Self-Test: Substitutions in a Minibinder Against a Phage Protein

The target is a phage ABA sandwich domain-containing protein.
Target sequence: MSDRELIRLAAKAAGVNGPQVQGFDGMVIGNERDGHIFWNPLKDNGDALRLAVDLRMEVYHGEDEGAAVYASYTNPSRAAIAYMIEYYDDINNMGDPYAATRRAIVRAAAQIGENNGN
Starting minibinder sequence, the first baseline: SEELAREAQETIEAVGEHLSPRETVEVKHAMARTLMRGYGHRPSNLNDVFAMMLQQPKLKKILEALAKGELTAEEAIAKLQ

Modelled complex:
């Protein structure tokens, strides 16, 4: 799944409304009158933190087993469980624990958004 | 394989019928740690965790007992240590 699609599904889960424009994987929020805000939780720590908080995610940092971070959500009905693991040394994260944490959060949110249907 | 992924998904659902949401999270972390620390695997999601468990005879027995309700979350975590 592409980063563009991950962000689209994560936005769906979070109720973030706005288009994805050409040349930008994130969402564009707002209008011409009030200005535009870029939303990309893969790249922006604040966007990722707000995403995790709004979806009531658990973020867990592994105990040295390959420097991993987990993002999870257990639906009270158990119908939509998200559980994602990211490794600091994965090529997408390039040894950056903040990038791994953002990616785990976005992947878990994307699974929630996918499960919510269209 | 596609067959293993399907079996993993079925097992996820069966285990979920016997555990509370909190117990499910605790068991999942224990399983992931065992796979990484004890077997050198790098699961990326829940289906990976269950699929990898199913391919290891000792871990498969624990997972099947959980799926049948024959093992509590605490007992499973203890066996994984």
């Amino acid at each position: 799944m592409s980063d563009r699609e991950l962000i689209r599904l994560a936005a769906k889960a979070a109720g973030v409304n706005g288009p994805q424009v050409q040349g930008f994987d994130g969402m564009v929020i707002g209008n011409e009158r009030d200005g535009h805000i870029f939303w990309n939780p893969l790249k922006d720590n604040g966007d990722a933190l707000r995403l995790a908080v709004d979806l009531r995610m658990e973020v867990y940092h592994g105990e040295d087993e390959g420097a991993a971070v987990y993002a999870s959500y257990t639906n009270p009905s158990r119908a939509a469980i998200a559980y994602m693991i990211e490794y600091y040394d994965d090529i997408n994260n390039m040894g950056d624990p903040y990038a791994a944490t953002r990616r785990a959060i976005v992947r878990a949110a994307a699974q929630i958004g996918e499960n919510n249907g269209n | 394989s596609e067959e293993l992924a399907r079996e993993a998904q079925e097992t996820i659902e069966a285990v979920g019928e016997h555990l509370s949401p909190r117990e499910t999270v605790e068991v999942k972390h224990a399983m992931a740690r065992t796979l990484m620390r004890g077997y050198g695997h790098r699961p990326s999601n829940l289906n990976d965790v269950f699929a990898m468990m199913l391919q290891q005879p000792k871990l498969k027995k624990i997972l099947e007992a959980l799926a049948k309700g024959e093992l509590t979350a605490e007992e499973a975590i203890a066996k994984l240590q």
All structures and outcomes here are computed, taken from a model's own estimate of how well the two chains fit together, and none has been measured.

Variant 1. Problem: The binder's Glu17, in helix 1, becomes glycine (E17G), losing its charge and its whole side chain. What happens to predicted affinity? Solution: It stays about the same, so the baseline is kept. Glu17 only grazes the target's Arg78, and Gly17 has no steady contact. Elsewhere, the binder's Pro21 loses its contact with the target's Thr74, and Met36 loses its contact with Glu65. Probably so slight a touch between opposite charges had little to give.

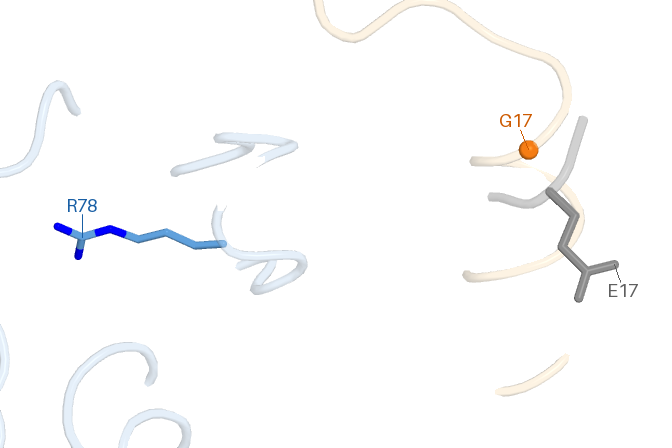
Close-up of E17G beside the target's Arg78, with the old side chain in gray, the new one in orange and the target in blue. Throughout, dashed lines are the polar contacts of just the one model drawn; the text follows the consensus of the predictions, so the two can differ.

Variant 2. Problem: Arg42 sits in the binder's loop between helices 2 and 3. What does the substitution R42H, to a smaller and less reliably charged side chain, do? Solution: Predicted affinity decreases sharply, and the baseline stands. Arg42 lies against the target's Tyr87 and forms a salt bridge with Asp89. His42 keeps the tyrosine contact but loses the salt bridge. The weaker charge of histidine may contribute, though one lost ion pair need not explain so large a drop.

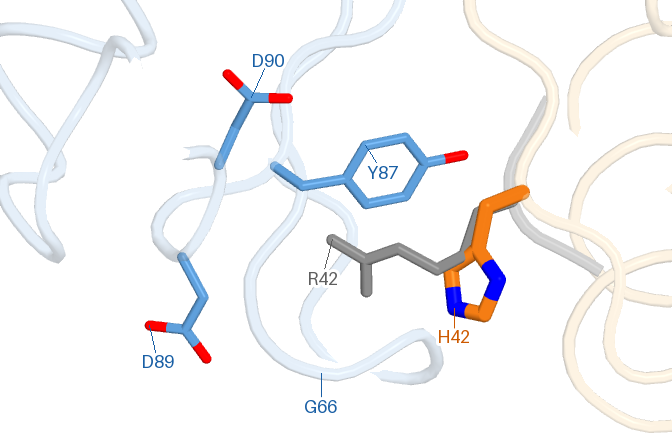
Close-up of R42H with the target's Gly66, Tyr87, Asp89 and Asp90.

Variant 3. Problem: His18, in helix 1 of the binder, is replaced by a negatively charged aspartate (H18D). Does predicted affinity move? Solution: No real change is seen, and the baseline is retained. Neither His18 nor Asp18 has a steady contact with the target. A side chain this far from the partner probably has little direct say in binding.

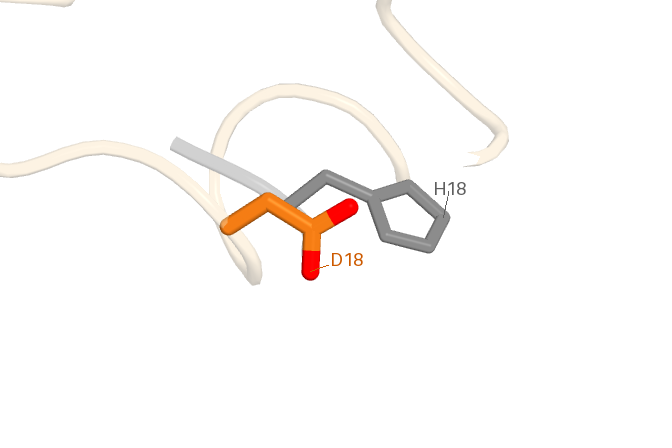
Close-up of H18D, where no target residue is close enough to be drawn.

Variant 4. Problem: In the binder's helix 2, R33E swaps a positive charge for a negative one. How does the variant compare with the baseline? Solution: The two are predicted to bind about equally well, so Arg33 stays. Arg33 makes only marginal contact with the target's Tyr60 and Glu65. Glu33 hydrogen-bonds to Tyr70 but lies near Glu63, a like charge. Nearby, the binder's Met36 trades its contact with Glu65 for one with Ala68. The new hydrogen bond may roughly offset the repulsion.

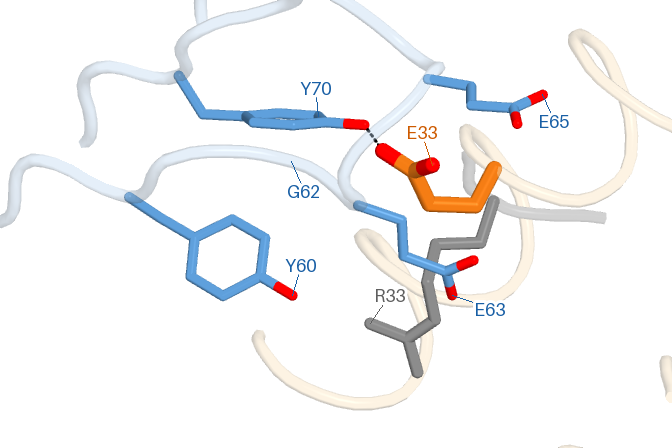
Close-up of R33E with the target's Tyr60, Gly62, Glu63, Glu65 and Tyr70.

Variant 5. Problem: Two substitutions arrive together: V27A trims a side chain in helix 2, and S44R puts a long, positive one in the loop. What is the result? Solution: Predicted affinity increases, and both changes pass into the baseline. Residue 27 has no steady target contact before or after. At position 44 the backbone hydrogen bonds to the target's Ile85 and Arg107 persist, while Arg44 adds salt bridges with Glu86 and Asp90. It also lies against Arg107, a like charge. The new ion pairs are the likelier source of the gain, but the two substitutions are not separated.

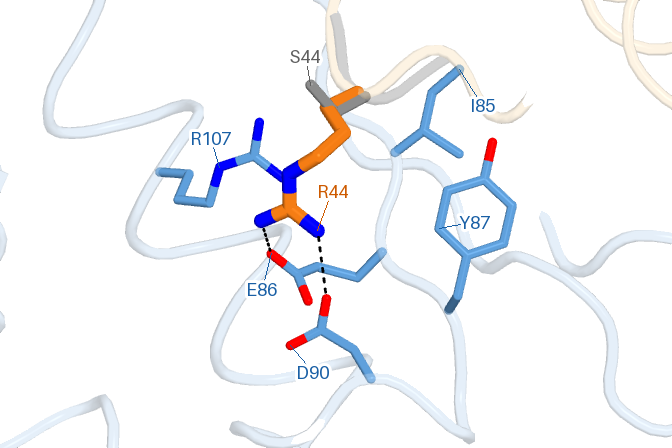
Close-up of S44R with the target's Ile85, Glu86, Tyr87, Asp90 and Arg107.

Variant 6. Problem: The loop's Pro43 becomes methionine (P43M), exchanging a rigid ring for a flexible chain. Is that a fair trade? Solution: Predicted affinity is far lower, and Pro43 remains in the baseline. Proline packs against the target's Ile85, and its backbone hydrogen-bonds to Tyr87. Met43 keeps the backbone bond but loses the Ile85 contact, and the binder's Lys28 loses its backbone hydrogen bond to the target's Tyr83. Methionine is greasy too, so the loss of proline's rigidity may matter here.

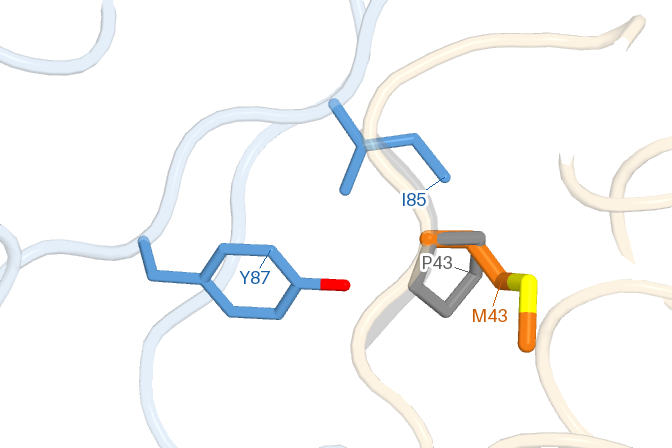
Close-up of P43M with the target's Ile85 and Tyr87.

Variant 7. Problem: M36E places a negative charge in helix 2, while R44K keeps the loop's positive charge on a different side chain. What does the pair do? Solution: Predicted affinity decreases, and neither substitution is adopted. Met36 touches the target's Tyr70 and Tyr87, whereas Glu36 keeps only Tyr87. Lys44 retains the backbone bonds and the salt bridge with Asp90, but gives up the one with Glu86 and the contact with Arg107. A charged group is probably a poor stand-in for methionine between tyrosines, though this variant cannot divide the blame.

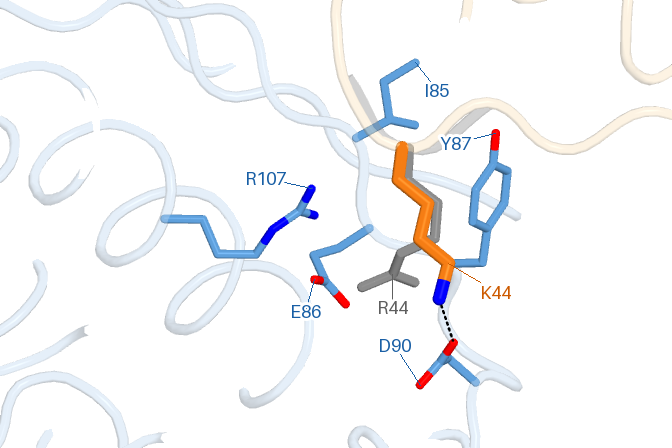
Close-up of R44K with the target's Ile85, Glu86, Tyr87, Asp90 and Arg107.

Variant 8. Problem: Helix 2 of the binder carries Lys28. What follows when K28A removes its charge and most of its length? Solution: The variant has higher predicted affinity and becomes the new baseline, now carrying V27A, S44R and K28A. Lys28 leans on the target's Tyr83 and hydrogen-bonds to it through its backbone; Ala28 merely grazes that tyrosine. In exchange, the binder's Pro21 gains contacts with Ala79 and Ile81, and Thr24 gains one with Ile81. Arg33 loses a hydrogen bond to Tyr60. The smaller side chain may let its greasy neighbors settle more closely on the target.

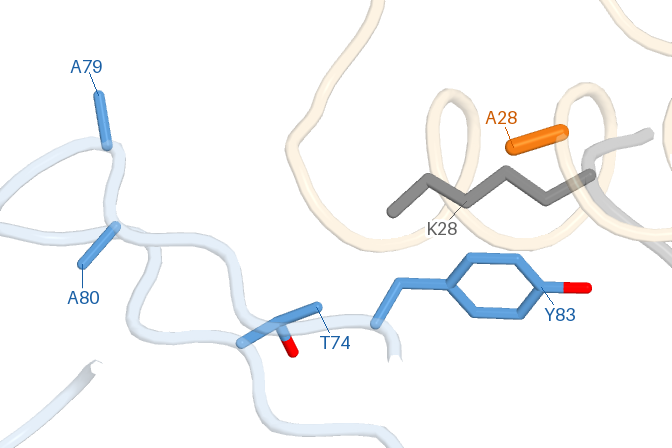
Close-up of K28A with the target's Thr74, Ala79, Ala80 and Tyr83.

Variant 9. Problem: The loop's Arg44 becomes tyrosine (R44Y), so a charge gives way to an aromatic ring with a hydroxyl. Which side chain comes out ahead? Solution: Neither does; predicted affinity is nearly level, and arginine stays. Arg44 has a salt bridge with the target's Asp90. Tyr44 instead hydrogen-bonds to Asp90 and packs against it and Tyr87, with both backbone bonds intact. Contacts from the binder's Arg33 and Met36 to Glu65 disappear. Tyrosine's ring and hydroxyl plausibly make up for the lost charge.

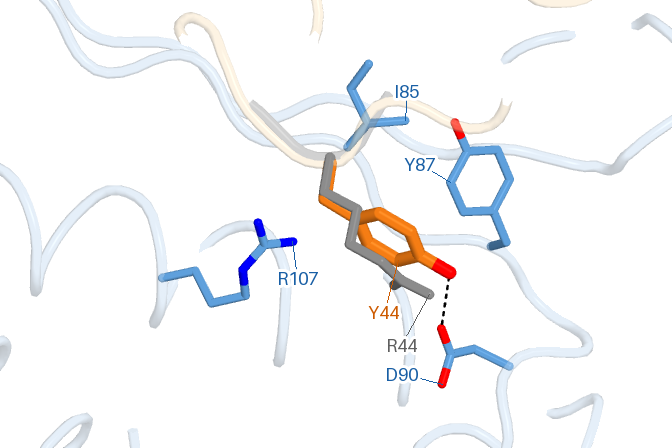
Close-up of R44Y with the target's Ile85, Tyr87, Asp90 and Arg107.

Variant 10. Problem: Two like-for-like swaps are made at once, R44K in the loop and L46M at helix 3. Does the pair shift predicted affinity? Solution: Hardly at all, and the baseline is unchanged. Lys44 keeps the salt bridge with the target's Asp90 and both backbone bonds. Met46 still rests on Ile81 and Tyr83, as Leu46 does, but its backbone hydrogen bond with Tyr83 is gone. The binder's Met36 gains Tyr70, while Pro21 loses Pro76 and Ala79. Similar charge and similar greasiness probably account for the small effect.

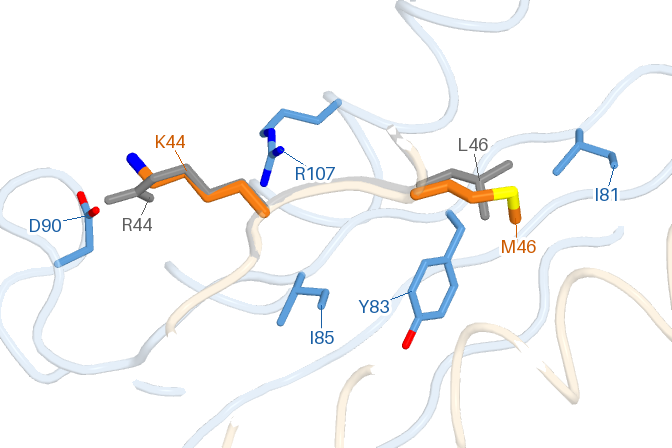
Close-up of R44K and L46M with the target's Ile81, Tyr83, Ile85, Asp90 and Arg107.

Variant 11. Problem: R22F replaces a positive side chain in helix 2 with a large, greasy ring. How is binding predicted to respond? Solution: It scarcely responds, and Arg22 is kept. Arg22 forms a salt bridge with the target's Glu58; Phe22 just brushes Glu58 and Thr74. The binder's Val25 shifts from Thr74 to Ser72, and Arg33 loses its salt bridge with Asp64. Against that, Ala28 and His29 gain backbone hydrogen bonds to Tyr83, which may offset the lost charge pairs.

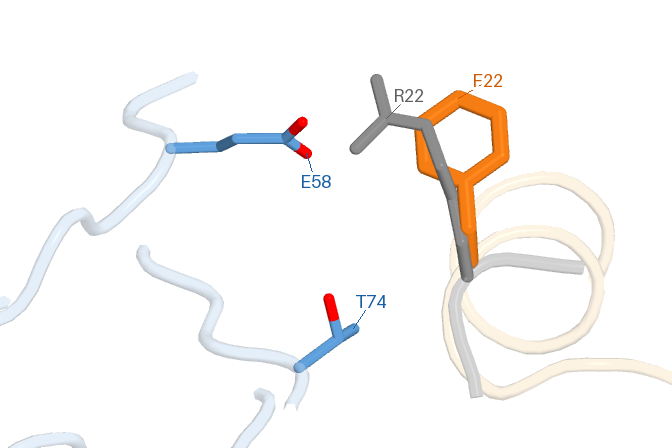
Close-up of R22F with the target's Glu58 and Thr74.

Variant 12. Problem: Arg33, in helix 2, is cut back to alanine (R33A). How much does its long, charged side chain matter? Solution: Little, by this prediction: affinity is about the same, and the baseline does not change. Arg33 has salt bridges with the target's Asp64 and Glu65, while Ala33 has no steady contact. The binder's Arg37 also loses its contact with Glu65, and Val25 moves from Thr74 to Ser72. Ala28 and His29 gain backbone hydrogen bonds to Tyr83. Charge pairs exposed to water often add little net binding, which may be the case here.

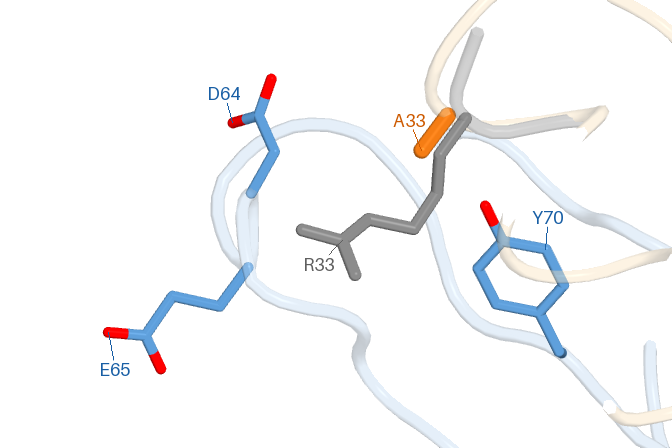
Close-up of R33A with the target's Asp64, Glu65 and Tyr70.

Variant 13. Problem: V25I adds a single carbon to a greasy side chain in helix 2. Does the extra bulk help, hurt or neither? Solution: Neither, to any clear degree, so valine remains. Val25 packs against the target's Thr74 and Tyr83. Ile25 keeps Tyr83, loses Thr74 and reaches Ser72 and Ile81, while the binder's Pro21 loses Pro76. The two side chains are close in size and character, which fits the even result.

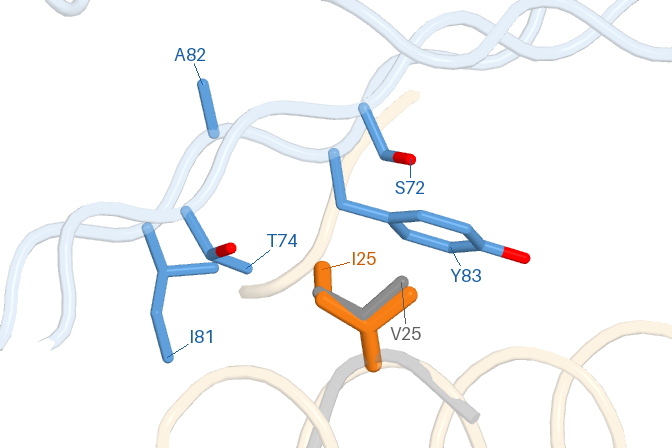
Close-up of V25I with the target's Ser72, Thr74, Ile81, Ala82 and Tyr83.

Variant 14. Problem: H29V in helix 2 and R42I in the loop together turn two polar side chains greasy. What becomes of the interface? Solution: Predicted affinity falls steeply, and the baseline holds. His29 packs against the target's Tyr70 and Tyr83 and hydrogen-bonds to Tyr83; Arg42 touches Tyr87 and pairs with Asp89. For the variant, the model cannot place either new side chain reliably, so no new contacts can be read. Valine and isoleucine cannot replace the hydrogen bond or the salt bridge, but the share of each substitution is unknown.

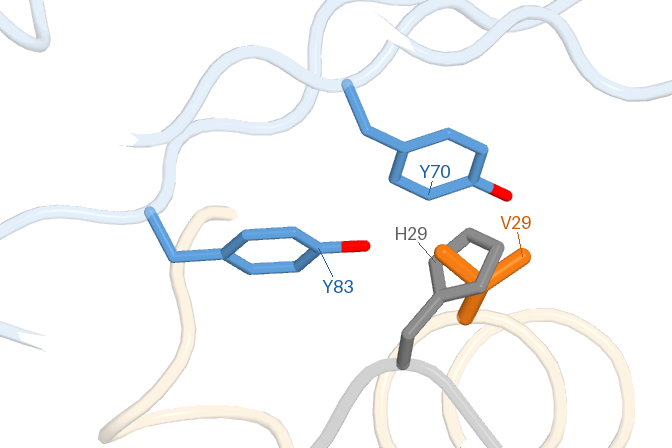
Close-up of H29V with the target's Tyr70 and Tyr83.

Variant 15. Problem: V25S and A32D make two positions in helix 2 more polar. Is predicted affinity raised or lowered? Solution: It is lower, and both original residues stay. Val25's contacts with the target's Thr74 and Tyr83 give way to a hydrogen bond from Ser25 to Ser72. Ala32 rests on Tyr83; Asp32 hydrogen-bonds to Tyr70 and Tyr83 and touches Tyr70 and Ile85. Yet the binder's His29 loses its side-chain contacts with Tyr83, and Pro21 loses Ile81. Added polarity probably suits this greasy, aromatic surface poorly, though the two substitutions are not separated.

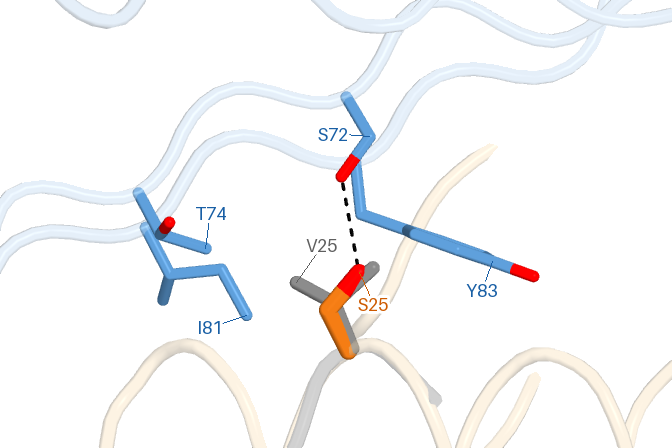
Close-up of V25S with the target's Ser72, Thr74, Ile81 and Tyr83.

Variant 16. Problem: R33K in helix 2 keeps its positive charge, while R44Y in the loop gives its charge up. Where does the pair land? Solution: Level with the baseline, which is retained. Lys33 still touches the target's Glu65 but drops the salt bridges with Asp64 and Glu65. Tyr44 again hydrogen-bonds to Asp90, packs against it and Tyr87, and keeps its backbone bonds. The binder's Arg37 loses its contact with Glu65. Tyr44's new contacts may compensate for some of the lost charge pairing.

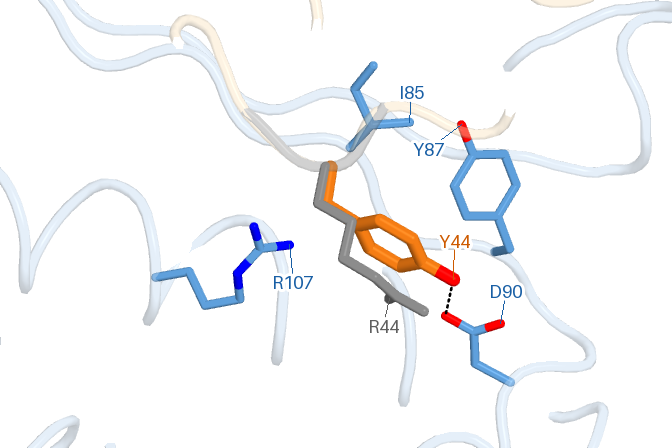
Close-up of R44Y with the target's Ile85, Tyr87, Asp90 and Arg107.

Variant 17. Problem: Two arginines become tyrosines, R37Y in helix 2 and R42Y in the loop. Can aromatic rings stand in for the charges? Solution: Apparently so, since predicted affinity is about the same; the baseline keeps its arginines. Tyr37 still touches the target's Glu65 but lacks Arg37's salt bridge with Asp64. Tyr42 stays against Tyr87 without the salt bridge to Asp89. The binder's Arg33 loses its salt bridge with Glu65, Val25 trades Thr74 for Ser72, and His29 gains a backbone hydrogen bond to Tyr83. Since R42H loses the Asp89 pair too and fares far worse, that pair alone cannot decide the outcome; tyrosine's larger ring may help.

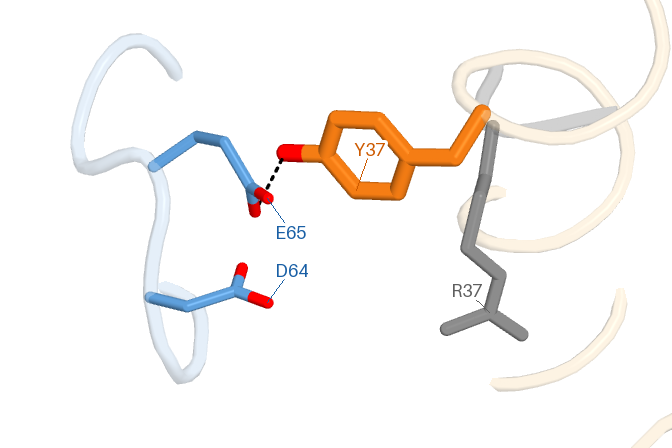
Close-up of R37Y with the target's Asp64 and Glu65.

Variant 18. Problem: R33A in helix 2 is combined with R44K in the loop. What does the pair do to predicted affinity? Solution: Nothing marked; the baseline is still unbeaten. Ala33 only skims the target's Asp64, so both of Arg33's salt bridges are gone. Lys44 keeps its backbone bonds to Ile85 and Arg107 but not the salt bridge with Asp90. The binder's Arg37 loses Glu65, and Val25 swaps Thr74 for Ser72. New backbone hydrogen bonds from Ala28 and His29 to Tyr83 may balance part of this.

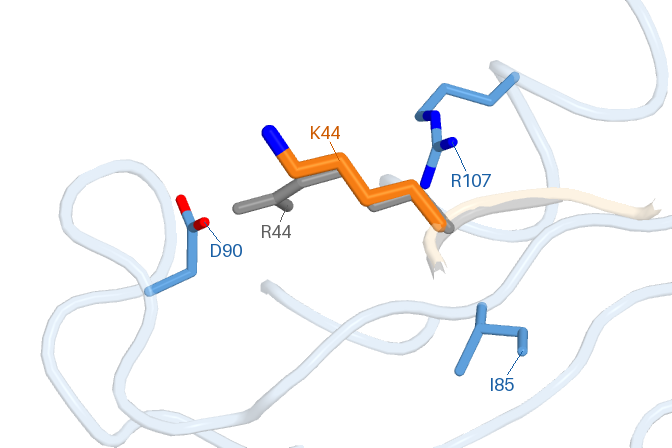
Close-up of R44K with the target's Ile85, Asp90 and Arg107.

The overall best is the baseline set by variant 8, which carries V27A, K28A and S44R. Its predicted affinity is far higher than that of the starting design.
Best minibinder sequence: SEELAREAQETIEAVGEHLSPRETVEAAHAMARTLMRGYGHRPRNLNDVFAMMLQQPKLKKILEALAKGELTAEEAIAKLQ

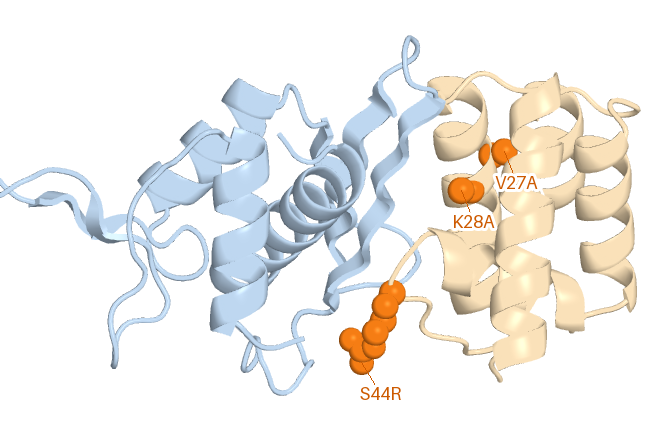
The whole final complex, with the target in pale blue, the binder in pale orange and the side chains that differ from the start as orange spheres.

What does this target want from a binder? The predictions favor a greasy face on helix 2, set against the target's Thr74, Ile81, Tyr83 and Tyr87. Position 25 accepts valine or isoleucine. Alanine at 32 and methionine at 36 also fit, and the polar replacements tried at these three positions came with losses, always in pairs. R44K stays level in two other pairings, so M36E is the likelier culprit in its own. Position 28 favors a small alanine over lysine, a result seen in isolation. His29 is best kept for its contacts with Tyr70 and Tyr83, although its only replacement was tested alongside R42I.

The loop needs more care. Proline at 43 is strongly favored over methionine. At 42, arginine is the safe choice: histidine is far worse alone, isoleucine is far worse in company, and tyrosine holds level in company. At 44, arginine arrived with a gain shared with V27A, and lysine or tyrosine can usually replace it with little change. Leucine at 46 tolerates methionine, at least beside R44K.

Positive side chains at 22, 33 and 37 can pair with the target's acidic Glu58, Asp64 and Glu65, but the predictions do not show that binding depends on them. Positions 17 and 18 matter little in the changes tried. The main things to avoid are a flexible replacement for Pro43, loss of Arg42 without an aromatic ring of tyrosine's kind, and added polarity on the greasy face of helix 2.